# Reshaping a nanobody against mouse periostin

The starting design was a nanobody set against a largely helical patch on a FAS1 domain of mouse periostin. All structures and binding outcomes here came from computer prediction, not from experiments.

Target sequence: DSAKQVIELAGKQQTTFTDLVAQLGLASSLKPDGEYTLLAPVNNAFSDDTLSMDQRLLKLILQNHILKVKVGLSDLYNGQILETIGGKQLRVFVYRTAICIENSCMVRGSKQGRNGAIHIFREII

Starting nanobody: EVQLLESGGGEVQPGGSLRLSCAASGFTVNDNIMSWYRQAPGKQREWVSTILYVNRTKYAESVKGRFTISRDNAKNTLYLQMSSLRAEDTAVYYCAKLEGLTPRSWGDESFVDYWGQGTLVTVKP

Predicted structure:
């Protein structure tokens, strides 16, 4: 199950994101043989307000953190447009010392496997 | 039809423990923001604890470290494990379902959608 394997790339580090993806049924909505990229915010990016908001809005927000393609670190370039499973188009900004998507910049912890990748972000995108 | 049925109240000595249960029907406990409140005789109802998405928990300062909120998806039941009970914990305890559209005020009683009938806890000095 490729979708499950991609989610497992987060390991024990981004548990708030992966628990929400599971709780809101997003993992089961992904094709088992697909390729995916998770744009996973750090645990402390999820405020108490976020964790109590309307469930349908939260689900859409999370869908905009999942790409329907595998995008590794070497695949990211300045000005790139990434389309999420939620239908939002995200712009990549590559600066001298940072890679950011919209308002959120990557931190350490990117991983990839055969069927997908995970990149870790400071804030919710 | 939404129903909340509390149980597990009773008489206990100081320093003792009780576990309250709130069996829910008409909705899924795990998909909702759930709280416990209490009301001592002649006093205003006060917030005790709330459980948010992904089981993030919040507690009133007066019970922090002594009470634990949790839930069991298979039984569709919310729990409050109370330990180190004191005389001031004597109250009728209410289970509450909050609206998922109120992201900033998870402990605010005005956002309670449904109340249970309550279960009495008496701590005898």
């Amino acid at each position: 199950d490729s979708a499950k394997q991609v989610i497992e790339l987060a390991g024990k580090q981004q548990t708030t994101f992966t628990d929400l993806v599971a709780q809101l049924g997003l993992a089961s909505s992904l094709k088992p043989d697909g390729e995916y990229t998770l744009l996973a915010p750090v645990n402390n990016a999820f405020s108490d307000d976020t964790l109590s908001m309307d469930q349908r809005l939260l689900k859409l927000i999370l869908q905009n953190h999942i790409l329907k393609v595998k995008v590794g670190l070497s695949d990211l370039y300045n000005g790139q447009i990434l389309e999420t499973i939620g239908g939002k188009q995200l712009r990549v900004f590559v600066y001298r010392t940072a890679i950011c998507i919209e308002n959120s910049c990557m931190v350490r912890g990117s991983k990839q496997g055969r069927n997908g990748a995970i990149h870790i972000f400071r804030e919710i995108i | 039809e939404v129903q909340l049925l509390e149980s597990g109240g009773g008489e206990v000595q100081p320093g003792g423990s009780l576990r309250l249960s709130c069996a829910a029907s008409g909705f899924t406990v795990n998909d909702n923001i759930m709280s416990w409140y209490r009301q001592a005789p002649g006093k205003q109802r006060e917030w005790v604890s709330t459980i948010l998405y992904v089981n993030r928990t919040k507690y009133a300062e007066s019970v922090k470290g002594r009470f634990t909120i949790s839930r069991d998806n298979a039984k569709n039941t919310l729990y409050l494990q109370m330990s180190s009970l004191r005389a001031e914990d004597t109250a009728v305890y209410y289970c509450a379902k909050l609206e998922g559209l109120t992201p900033r005020s998870w402990g605010d009683e005005s956002f309670v959608d449904y109340w249970g009938q309550g279960t009495l806890v008496t701590v005898k000095p």

Numbering is sequential along each chain, and residues are the nanobody's unless labelled as the target's.

CDR2 sat at the centre. Y53 paired its backbone with target L51, V54 lay against target D19, L20 and L51, and R56 and K58 formed salt bridges with target D48. CDR1 reached target Q23 and S52, while CDR3 ran past target D49, S52 and D54. Each round mutated the baseline, the best design so far.

## Round 1: N30Y + Y53L + K58R + W106K

This variant was predicted to bind about as well as the start, which remained the baseline. L53 kept the backbone bond to target L51, R58 kept the salt bridge, and Y30 added packing against target Q23. K106 made no lasting contact. Preserving the central bonds may explain the tolerance.

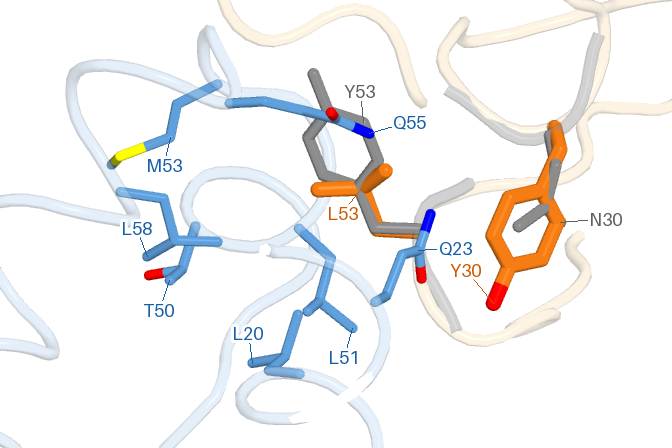
Y53L and N30Y near target L20, Q23, L51 and Q55, with old side chains gray, new ones orange and target residues blue. The close-ups each come from a single predicted structure, whose polar contacts are dashed; the text counts only contacts that most of the models share.

## Round 2: R104Y

Relative to the baseline, R104Y was predicted to bind about the same and was set aside. Arginine had grazed target D49, whereas tyrosine packed against it. P103 lost its own packing there, suggesting an even trade.

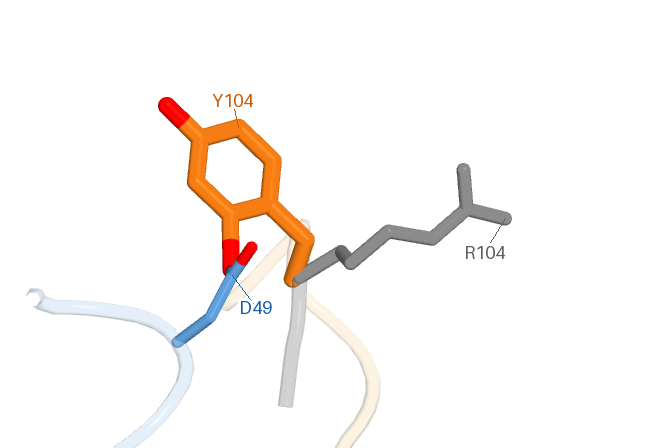
R104Y beside target D49.

## Round 3: I33L + V54T + T102Y + P103V

This combination ended up with far worse predicted binding and was discarded. I33, V54 and P103 had all engaged the target, but the mutant could not be placed reliably, so its contacts explain nothing. Polar threonine may have suited target L20 and L51 poorly, though no mutation was isolated.

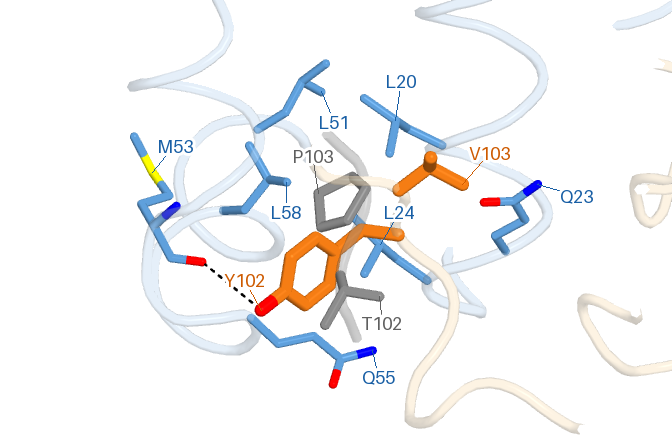
T102Y and P103V, with the old binder overlaid on the new pose, near target L20, Q23, L51 and Q55.

## Round 4: L52I + Y53I + V54I + R104S

With these mutations, predicted binding came out weaker, and the baseline stood. I53 reached several target leucines but lacked tyrosine's bonds to the backbone of target L51 and M53. I52 lost target D48, I54 added target T16, and S104 made no stable contact. Isoleucine branches close to the backbone and may have disturbed CDR2's alignment.

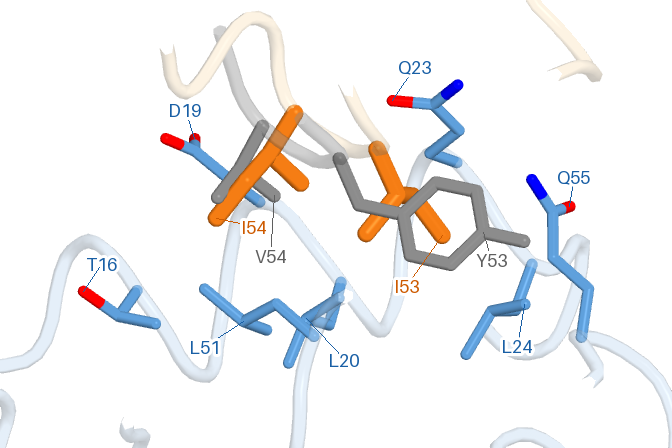
Y53I and V54I among target T16, L20, Q23, L24 and L51.

## Round 5: N32Y + L101V

The N32Y + L101V variant was predicted to bind better and became the baseline. L101 had only brushed target D54, whereas V101 hydrogen-bonded through its backbone to target S52. Y32 skimmed target Q55, and Y53 gained contacts with target L20 and Q55. The shorter valine may have helped CDR3 settle, although either mutation could have contributed.

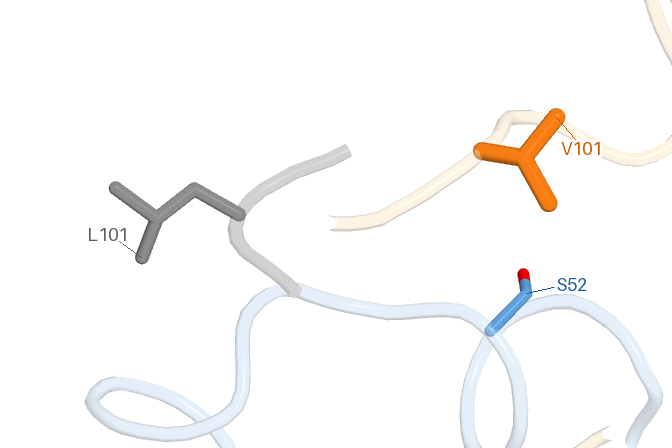
L101V beside target S52, with the old binder overlaid on the new pose.

## Round 6: L98R + V101K + T102N + S110D

Relative to the baseline, this set probably bound worse in the prediction and was dropped. K101 kept the backbone pairing with target S52 but lost valine's additional bond to it, and Y53 let go of target Q55. These losses perhaps outweighed N102's new packing against target D49. Positions 98 and 110 stayed unengaged.

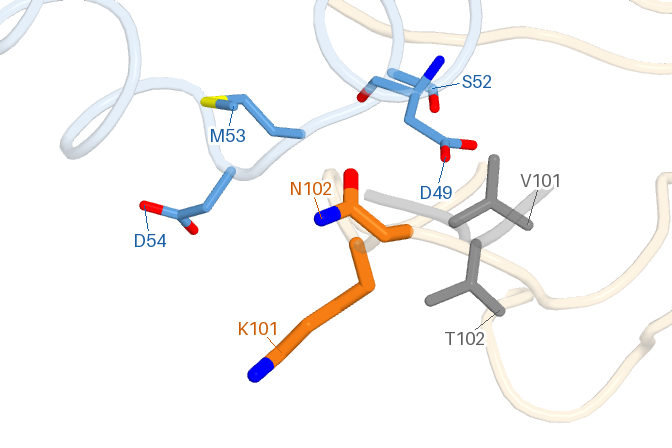
V101K and T102N near target D49, S52, M53 and D54.

## Round 7: D31S + T102K + P103S + F111Y

Here the nanobody ended up with better predicted binding, and all four mutations were carried forward. S31 added a hydrogen bond to the backbone of target Q23, and S103 replaced proline's packing with hydrogen bonding to target D49. K102 made only glancing contact, and Y111 nothing persistent. Removing an acid and adding a lysine may also have suited this acidic surface.

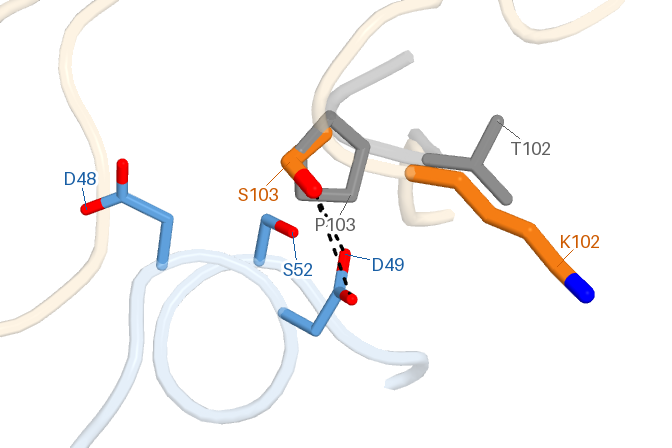
P103S and T102K near target D48, D49 and S52.

## Round 8: K58L + G100W

With K58L + G100W, computed binding came out weaker, and neither was kept. Tryptophan packed against target M53 and D54, which glycine had hardly reached, but leucine could not maintain the salt bridge to target D48. Either the lost charge or the added bulk could have been responsible.

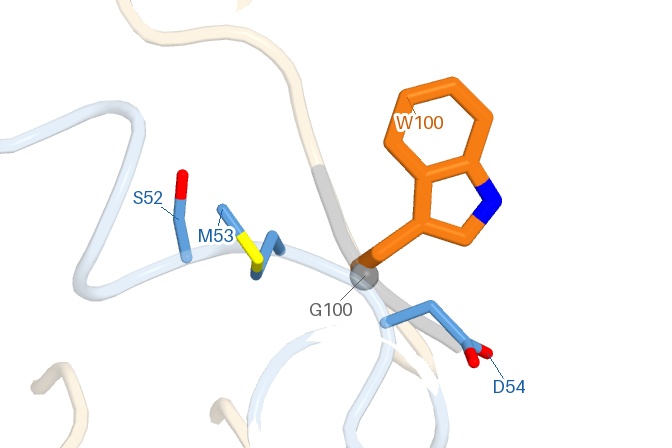
G100W beside target S52, M53 and D54.

## Round 9: V101P

The V101P variant was predicted to bind slightly worse, so valine stayed. Proline still contacted target S52, but the backbone-to-backbone bond disappeared. Proline has no amide hydrogen to donate, a plausible reason for the loss.

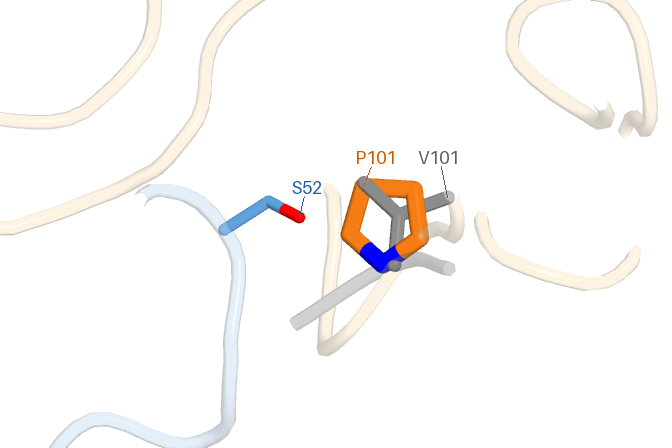
V101P beside target S52.

## Round 10: S31D + Y32N + V101K + K102N

Relative to the baseline, this combination was predicted to bind worse and was rejected. D31 lost serine's hydrogen bonds to target Q23 and Q55, N32 fell out of contact, and Y53 loosened its hold. K101 bonded to the backbone of target S52 and M53, and N102 made only faint contacts, apparently too little to compensate.

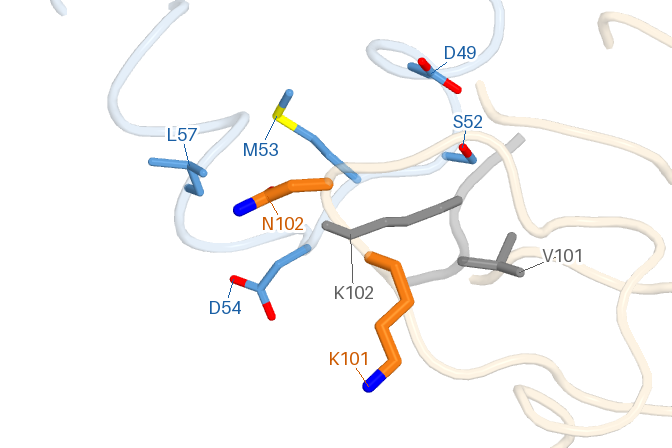
V101K and K102N near target D49, S52, M53 and D54.

## Round 11: G100F + W106R

As for G100F + W106R, modelled binding ended up worse, leaving the baseline unchanged. F100 rested against target M53 and D54, while R106 gave up tryptophan's packing against target D48 and S52. As in round 8, an aromatic at position 100 coincided with Y53 losing its bond to target Q55, hinting that bulk there shifted the interface.

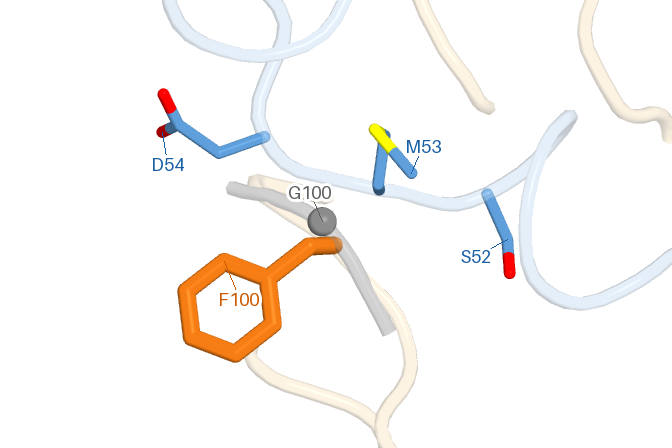
G100F beside target S52, M53 and D54.

## Round 12: R104S

With R104S, predicted binding came out slightly stronger, making this the baseline. Neither residue held a stable contact with the target, so the contacts do not explain the gain.

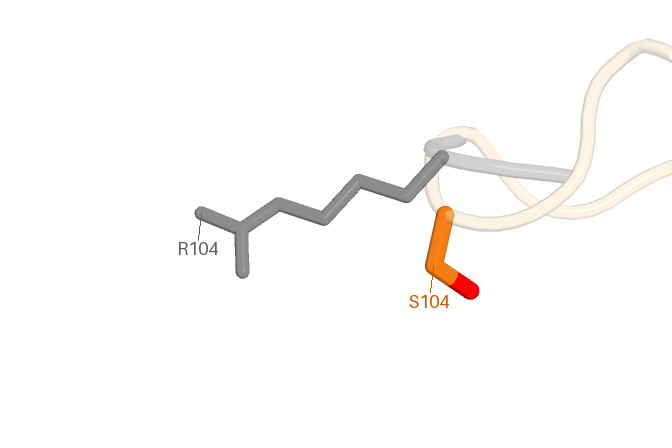
R104S, with no target residue near enough to draw.

## Round 13: Y32N + L52I + V54I + K102T

This variant was predicted to bind slightly worse and was not retained. N32 touched target Q55 more lightly than tyrosine, I52 kept leucine's partners, I54 lost target D19, and T102 stayed marginal. R56 lost its bond to the backbone of target F46, as in round 4, so the shared isoleucines may have nudged CDR2.

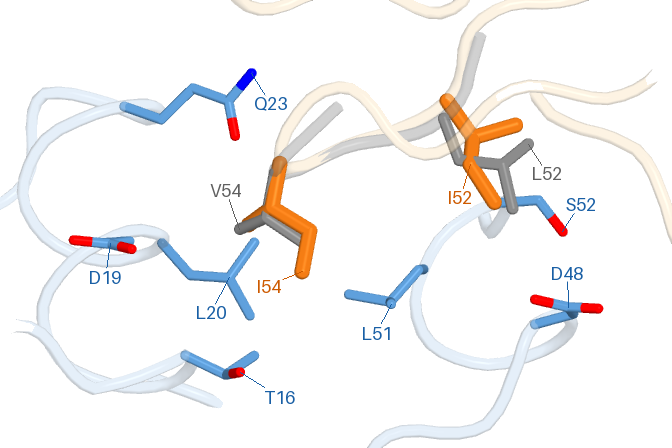
V54I and L52I near target D19, L20, L51 and S52.

## Round 14: Y32S

Relative to the baseline, Y32S was expected to bind about the same, and tyrosine stayed. Serine gave up the packing against target Q55, while L52 and K58 gained packing against target D48. The ring therefore seemed dispensable.

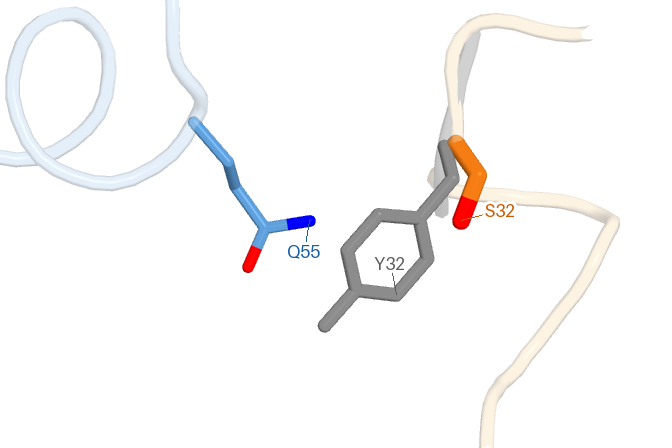
Y32S beside target Q55.

## Round 15: S103P

As for S103P, predicted binding ended up about as before, and serine was retained. Proline exchanged hydrogen bonding to target D49 for packing against target D48 and D49, apparently an equally acceptable arrangement.

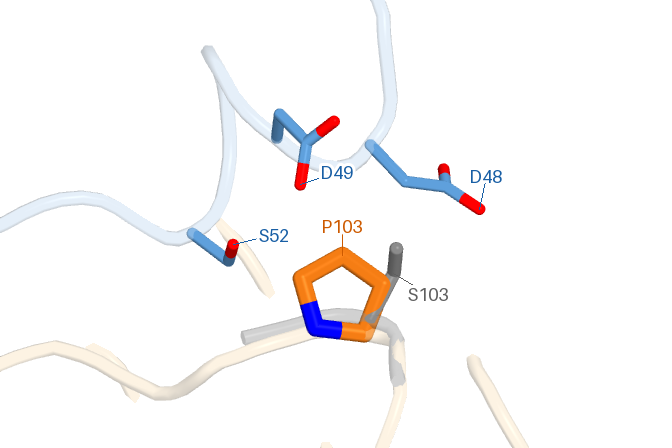
S103P near target D48, D49 and S52.

## What the target wants

The best design came from round 12. It carried D31S + N32Y + L101V + T102K + P103S + R104S + F111Y and was predicted to bind far better than the start, with a confidently modelled interface.

Final nanobody: EVQLLESGGGEVQPGGSLRLSCAASGFTVNSYIMSWYRQAPGKQREWVSTILYVNRTKYAESVKGRFTISRDNAKNTLYLQMSSLRAEDTAVYYCAKLEGVKSSSWGDESYVDYWGQGTLVTVKP

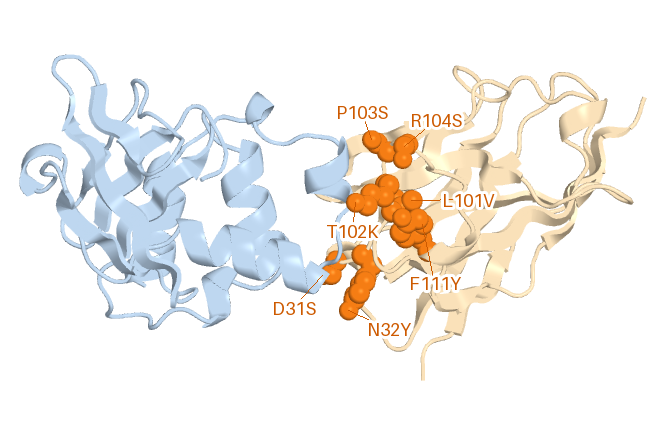
The final complex, with the target pale blue, the nanobody pale orange and side chains changed from the start as orange spheres.

The predictions favor a hydrophobic CDR2 centre, with L52, Y53 and V54 covering the patch around target L20 and L51, and positive side chains at 56 and 58 facing target D48. Around it, they favor a small polar residue at 31, valine at 101 with its backbone bonded to target S52, and either serine or proline at 103. Position 32 appeared permissive, and serine had a slight edge at 104.

They argue mildly against proline at 101. Aromatics at 100, lysine at 101, several isoleucines in CDR2 and removal of the charge at 58 also look best avoided, although each was tested only alongside other mutations. Overall, the predictions favor preserving backbone hydrogen bonds and salt bridges over simply adding bulk.